User: The target is a DUF4145 domain-containing protein from Shewanella.

Target sequence: MALWVGDCPRCKAKNMTFDVESYVFVRKFTNFQDILEVSAQCRQCRQLSILLCLSQNHDHSHKGRIAIAAIPDDLENHFKFQRLVTNADIDVAEAPEHTPSDIKQAFEEGAKCLAVGCNNASGAMFRLALDLSSKSLLPEEGSPDINYRQRTNLADRLNWLFDNRHWPESLRELAVCIRLDGNDGAHDGALGIEDAEDLMDFTYLLLEKIYTEPARIEASKARREARRTAAKV

Starting binder: SDLEWFRSLSKELQRRLLIRLLRALEREVLDSGDADSEEGQEILEIVAFLQEFVYSIDDDSDDDELDKAFIIIMANFKAFRQ

Predicted starting complex, target first:
């Protein structure tokens, strides 16, 4: 029976022996190597994990699934281990273009939490993204246009921003939903998956309006300016 | 305009947005303490109707149906807050 030795991603056992159960071809990696996914069972927790491997010769390539019982020794003698397939490989929503790095990180952590079913944590991260982005739009410290409570209290800050920026009024209602539902997750622990998915998409729409759209407008203006300058030469 | 922005969204996002706006309008009326008033009751009846309407809309429906729902919801927010 083929064996693999490594750290179990399920039970966290170090240097654990796995029994290799099967493998499948995924795709060609190079002209000389194929990507394979190998299922292996941890001897401690008895759960399966998936190993991403490269074929080391064509005898083990995509044309034939070799019965694992026909491989009598260590998996590494036949397939080159690359990494474990984990939840980190789940394709998750990215923040909109031009989102500042700290806000992008909060949004994408929320998306990762949602992908693994941590709905309350995801809502809290989307509320954090709203809090950070709303702070980034305030006038500089000392401005007479905004008071201390409006700077520090999210609800008052949002009201100030929507009253003093020319955004769609429907975005105000979205921001209220993100604030209240994100807080309900932290307070009641009752945020459903559909609610968390809505908060993700609504946060995306807000960030797109705040960062992506202005940046695209500025880029369009710069292209028009460059064409005008080139035409004069 | 609010309507141009709303129209820029995918139909799936439009439906989900309308459902959340309807919940927000309902919450605002119920939390106000004026839910028993004639105006409050009329808004709650509109919310219930539009929830069923938005739920019945599928991917094959005309985009104008969602636009009408959006306009009514935003008008009711404005009317209730006066």
């Amino acid at each position: 029976m083929a064996l693999w030795v490594g750290d179990c991603p399920r039970c966290k056992a170090k240097n654990m022996t796995f029994d290799v159960e099967s493998y499948v071809f995924v795709r060609k990696f190079t002209n000389f190597q194929d990507i394979l996914e190998v299922s292996a069972q941890c001897r401690q927790c008895r759960q399966l994990s998936i190993l991403l491997c490269l074929s080391q010769n064509h005898d083990h390539s995509h044309k034939g699934r070799i019965a694992i019982a026909a491989i009598p020794d260590d998996l590494e003698n036949h397939f080159k281990f690359q990494r474990l397939v984990t939840n980190a490989d789940i394709d998750v929503a990215e923040a909109p273009e031009h989102t500042p790095s700290d806000i992008k990180q909060a949004f994408e952590e929320g998306a990762k939490c949602l992908a693994v079913g941590c709905n309350n944590a995801s809502g809290a991260m989307f509320r954090l993204a709203l809090d950070l982005s709303s702070k980034s739009l305030l006038p500089e410290e000392g401005s007479p246009d905004i008071n201390y409570r409006q700077r520090t209290n999210l609800a008052d800050r949002l009201n100030w921003l929507f009253d003093n920026r020319h955004w769609p009024e429907s975005l105000r209602e979205l921001a209220v939903c993100i604030r209240l539902d994100g807080n309900d997750g932290a307070h009641d622990g009752a945020l459903g998956i559909e609610d968390a998915e809505d908060l993700m998409d609504f946060t995306y729409l807000l960030l797109e309006k705040i960062y992506t759209e202005p940046a695209r407008i500025e880029a369009s203006k710069a292209r028009r300016e460059a064409r005008r300058t080139a035409a004069k030469v | 305009s609010d309507l141009e922005w709303f129209r820029s969204l995918s139909k799936e996002l439009q439906r989900r947005l309308l459902i959340r706006l309807l919940r927000a309008l309902e919450r605002e009326v119920l939390d106000s303490g004026d839910a028993d008033s004639e105006e409050g009751q009329e808004i709650l009846e509109i919310v219930a109707f539009l929830q069923e309407f938005v739920y019945s809309i599928d991917d094959d429906s005309d985009d104008d149906e969602l636009d009408k729902a959006f306009i009514i919801i935003m008008a009711n927010f404005k009317a209730f807050r006066q």

All structures and changes in binding here are predictions, not measurements.

The binder's Arg27, in helix 2, rests against target Leu180 and forms a salt bridge with Asp181. What does R27F do to binding?

Model: It weakens predicted binding, and no reliable pose emerges. Phenylalanine cannot pair with aspartate, which may explain the loss.

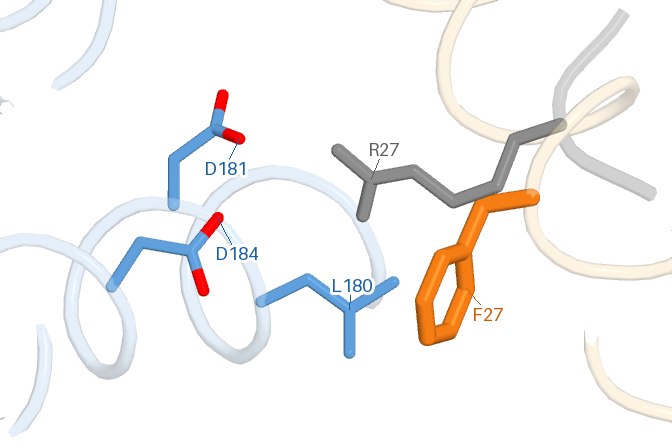
R27F near target Leu180, Asp181 and Asp184, with the old side chain gray, the new one orange and target residues blue. Here and below, any dashes link polar atoms that lie close in one sampled model; only those that persist from model to model count as bonds in the text.

User: Binder Leu21, also in helix 2, lies against target Glu173. Does the L21E variant hold on more tightly?

Model: Seemingly not; its predicted grip loosens greatly. Its placement is uncertain, but the new acid probably repels Glu173.

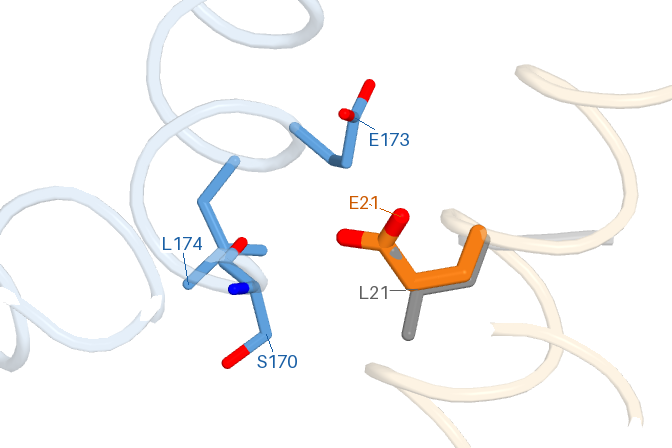
L21E, laid onto the earlier design's pose, near target Ser170, Glu173 and Leu174.

User: Binder Arg23, in helix 2, pairs with target Asp195. Does R23D leave binding unchanged?

Model: No, predicted binding goes down. There is no dependable pose, but reversing the charge likely turns attraction into repulsion.

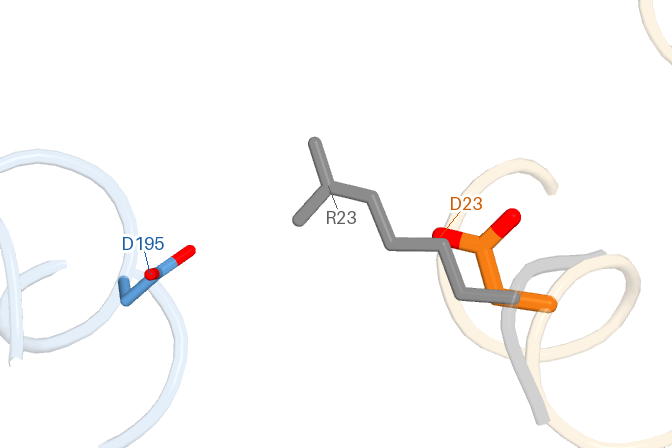
R23D beside target Asp195.

User: Binder Asp2, in helix 1, touches target Pro168 and Glu169. Its loop residue Leu9 meets target Leu205, and its helix 2 Arg16 bonds to target Glu197, Asp198 and Asp201. How does D2N/L9Y/R16L rate?

Model: Very harmful, by prediction, with no clear pose. Losing Arg16's salt bridges is a plausible cause, though the mutations cannot be separated.

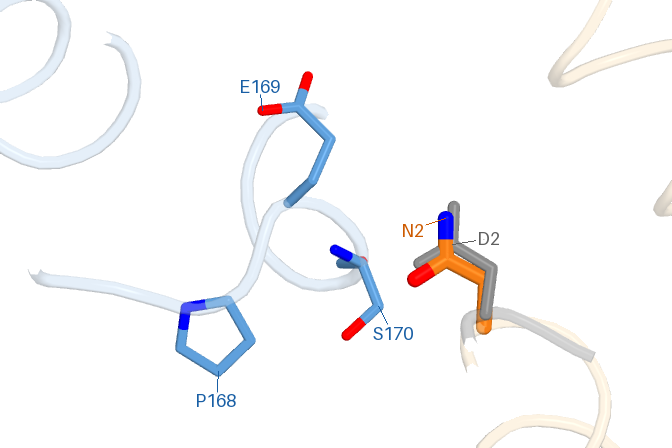
D2N near target Pro168, Glu169 and Ser170.

User: Binder Leu17 touches target Leu174. Binder Arg20 pairs with target Asp181, Asp195 and Asp198, and binder Arg81, in helix 4, with target Glu173. Is binding better after L17I/R20Y/R81S, or not?

Model: Not; it is predicted to be far worse. The pose is unresolved, but removing two positive charges probably suits this acidic surface poorly. The starting design remains the running best.

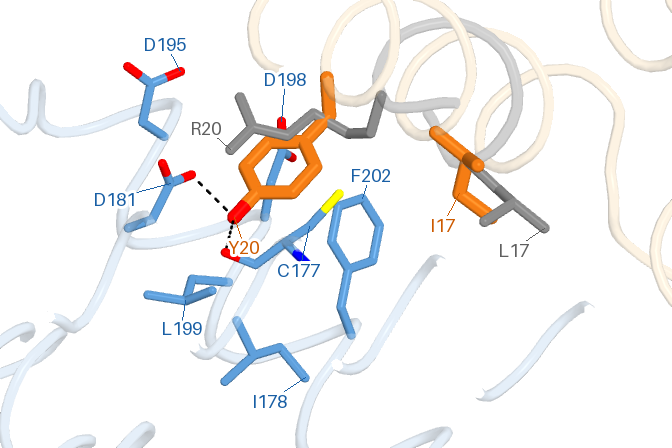
R20Y and L17I, with target residues including Asp181, Asp195, Asp198 and Phe202.

User: Binder Asp2 hydrogen-bonds to target Glu169's backbone, while binder Leu17 and Arg27 meet target Leu174 and Asp181, respectively. Is binding gained or reduced with D2E/L17F/R27K?

Model: Gained, in the prediction, making this the running best. Glu2 adds hydrogen bonds to target Ser170, Phe17 spreads across target Ser170, Leu171, Leu174 and Leu205, and Lys27 only grazes target Cys177 and Asp195. The binder shifts, and its Arg16 and Arg20 lose salt bridges to target Asp198 and Asp181, respectively. Broader nonpolar packing and added hydrogen bonds may outweigh those losses, but no mutation can be credited alone.

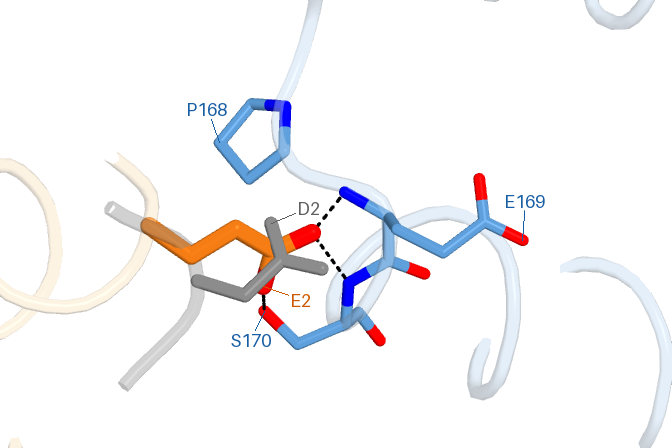
D2E near target Pro168, Glu169 and Ser170.

User: Binder Leu13, in helix 2, now sits against target Tyr204 and Leu205. What does L13M do to binding?

Model: It strengthens predicted binding and is carried forward. Met13 has the same partners, so the contacts don't explain the gain; its flexible chain may simply fit better.

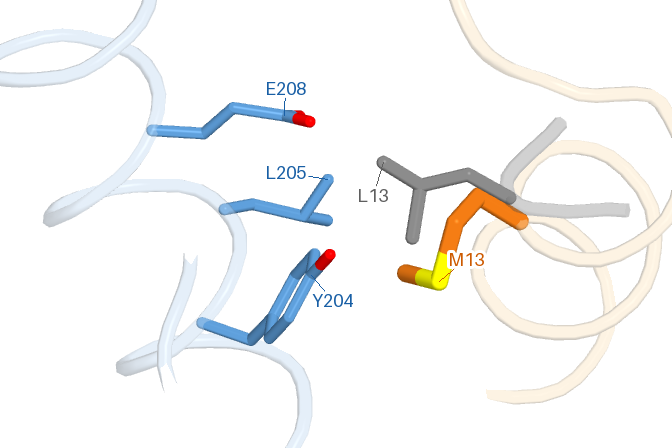
L13M near target Tyr204, Leu205 and Glu208.

User: Binder Ala24, in helix 2, touches target Cys177. Does the A24L variant hold on more tightly?

Model: Seemingly not; its modelled grip loosens. Leu24 also reaches target Glu173, but binder Arg20, Leu21 and Arg23 each lose some packing, suggesting that the bulk disturbs its neighbors.

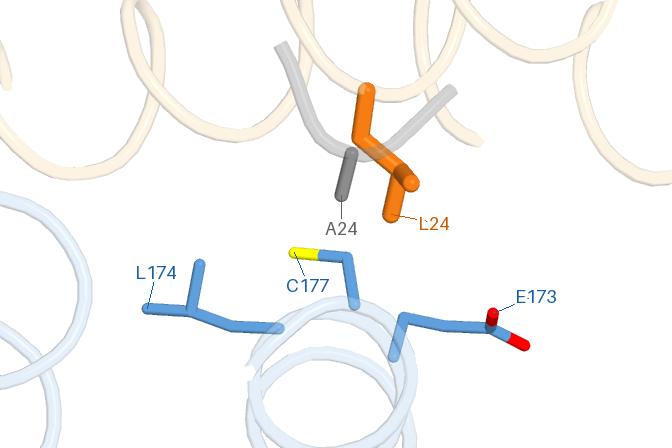
A24L near target Glu173, Leu174 and Cys177.

User: Binder Glu28, in helix 2, lies close to target Glu173, another acid. Does E28M leave binding unchanged?

Model: No, predicted binding goes up, and this becomes the running best. Met28 makes no lasting target contact, while binder Arg20 gains a hydrogen bond to target Glu194's backbone. Relief of charge repulsion is the likely benefit.

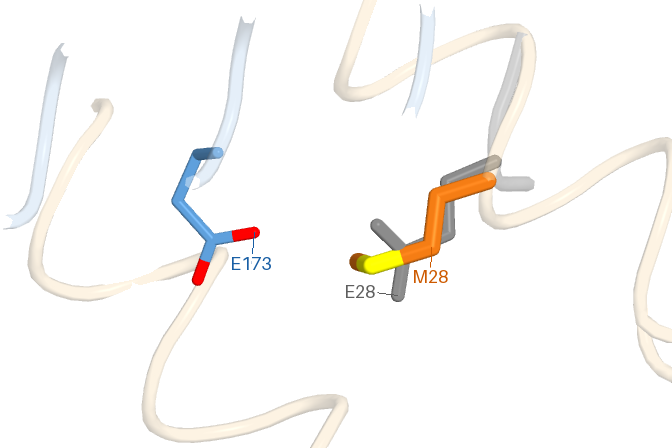
E28M with target Glu173.

User: Binder Arg23 now forms salt bridges with target Glu194, Asp195 and Asp198. How does R23Y rate?

Model: Very harmful, the prediction suggests. Tyr23 merely leans on Asp198, and binder Arg20 loses its backbone hydrogen bond. A neutral ring apparently cannot replace a positive charge in this acidic cluster.

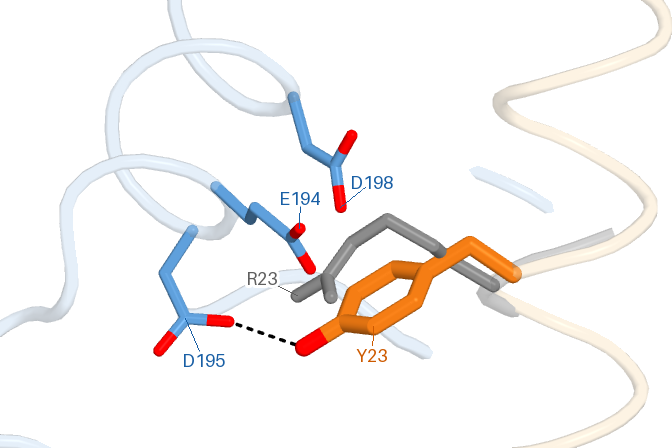
R23Y near target Glu194, Asp195 and Asp198.

User: Binder Ala24 now nestles against target Leu174 and Cys177. Is binding better after A24M, or not?

Model: Not; it is computed to be worse. Met24 keeps both partners and reaches target Asp198, which loses the salt bridge it has with binder Lys27 in the running best. Again, a larger side chain seems to interfere nearby.

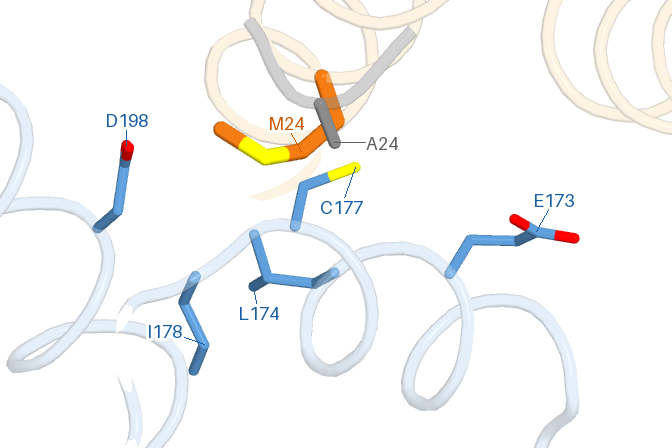
A24M among target residues including Leu174, Cys177 and Asp198.

User: Binder Trp5, in helix 1, covers target Pro168, Leu171, Leu205 and Lys209. Binder Phe17 shares those leucines, and binder Arg23 engages the acidic cluster. Is binding gained or reduced with W5D/F17Y/R23N?

Model: Greatly reduced, by prediction, with no trustworthy pose. Adding polarity at the nonpolar patch and removing Arg23's charge could both contribute.

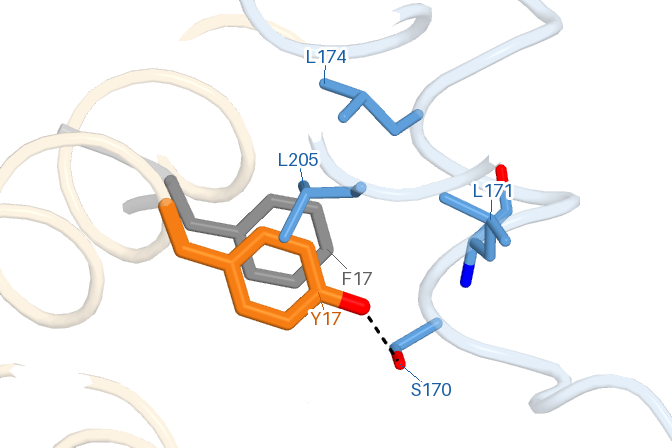
F17Y near target Ser170, Leu171, Leu174 and Leu205.

User: Binder Arg81 makes a salt bridge with target Glu173. What does R81H do to binding?

Model: Nothing notable; predicted binding holds steady. His81 touches and hydrogen-bonds to Glu173, perhaps compensating for the lost salt bridge.

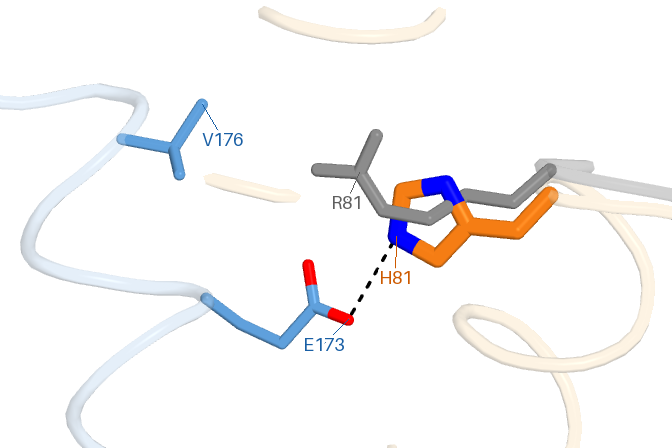
R81H near target Glu173 and Val176.

User: At that same contact with target Glu173, does the R81K variant hold on more tightly?

Model: Seemingly not; its predicted grip stays similar. Lys81 preserves the salt bridge, so the site appears to accept several polar partners. The running best keeps Arg81.

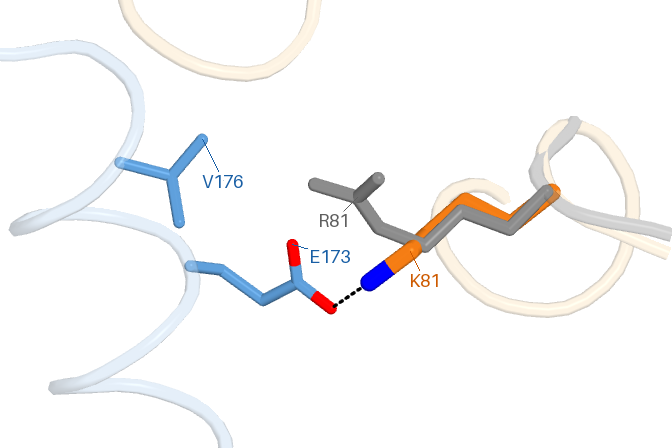
R81K near target Glu173 and Val176.

User: Binder Trp5 covers the nonpolar patch. Binder Arg20 bonds to target Glu194, Glu197, Asp198 and Asp201, and binder Met74, in helix 4, touches target Ser170. Does W5Y/R20K/M74L leave binding unchanged?

Model: No, predicted binding goes down. Tyr5 retains only target Pro168, Lys20 loses target Glu194 and Glu197, and Leu74 still meets Ser170. The smaller ring and lysine's more limited hydrogen bonding are both plausible causes.

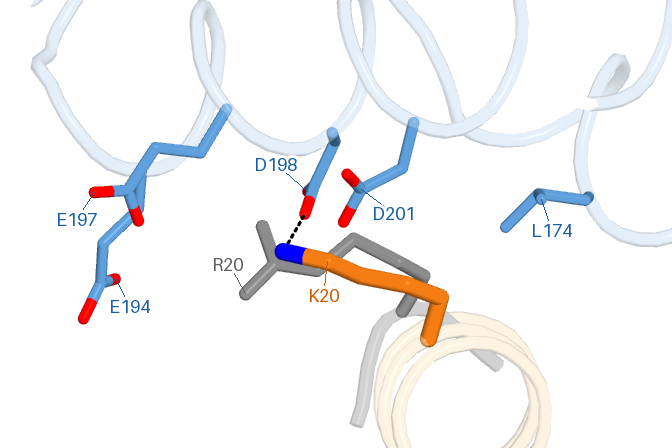
R20K near target Leu174, Glu194, Glu197, Asp198 and Asp201.

User: How does M74L rate alone, at that contact with target Ser170?

Model: Neutral, by prediction, so Met74 stays. Leu74 maintains the contact, which points to W5Y, R20K or both as the source of the previous loss.

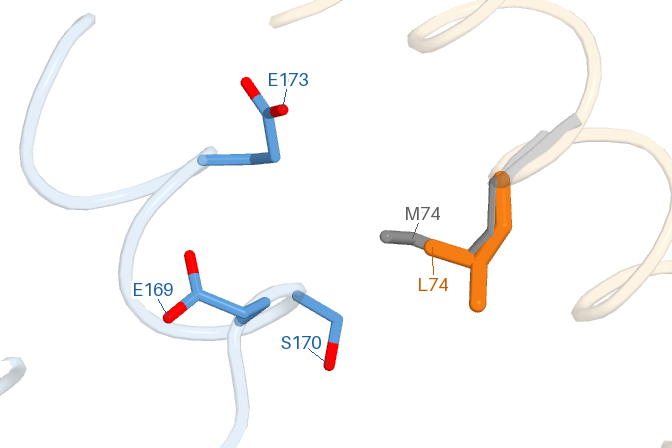
M74L near target Glu169, Ser170 and Glu173.

User: Binder Arg23 still pairs with target Glu194, Asp195 and Asp198. Is binding better after R23E, or not?

Model: Not; it is predicted to be far worse. The salt bridges vanish, Glu23 sits near Asp198, and binder Arg20 and Ala24 lose contacts too. Lost attraction, as with aspartate and tyrosine here, is the likely cause, with repulsion added for the acids.

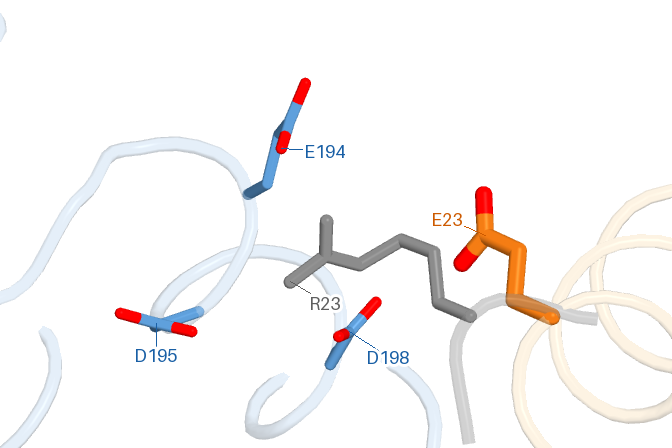
R23E near target Glu194, Asp195 and Asp198.

User: Which design is best overall, and what does this target want from a binder?

Model: The best carries D2E/L13M/L17F/R27K/E28M. It is predicted to bind far better than the start, with a confidently modelled interface.

Final sequence: SELEWFRSLSKEMQRRFLIRLLRALEKMVLDSGDADSEEGQEILEIVAFLQEFVYSIDDDSDDDELDKAFIIIMANFKAFRQ

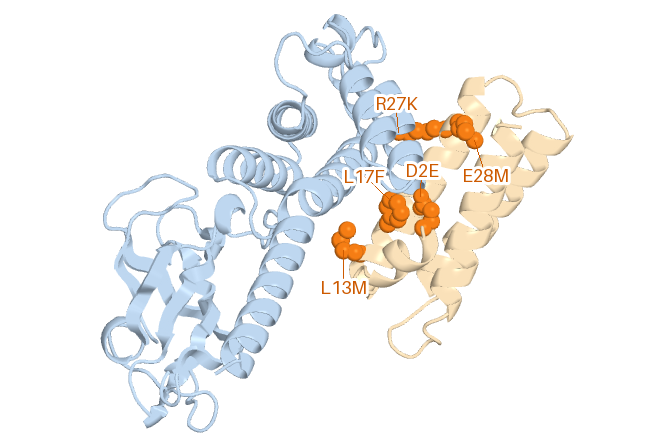
The final complex, with the target pale blue, the binder pale orange and side chains that differ from the start as orange spheres.

The predictions favor positive charges along binder helix 2, where Arg16, Arg20, Arg23 and Lys27 face the target's acids from Glu194 to Asp201. The evidence is clearest for Arg23.

They also favor large nonpolar side chains over target Leu171, Leu174, Tyr204 and Leu205, supplied by binder Trp5, Met13 and Phe17, with binder Glu2 hydrogen-bonding to target Glu169 and Ser170 alongside. Of these four, only Met13 is tested alone.

Binder position 24 does best as a small alanine, while position 74 tolerates leucine and position 81 lysine or histidine. The predictions disfavor bulk at 24, loss of the positive charge at 23, and acids at 21, 23 or 28, near the target's own negative charges.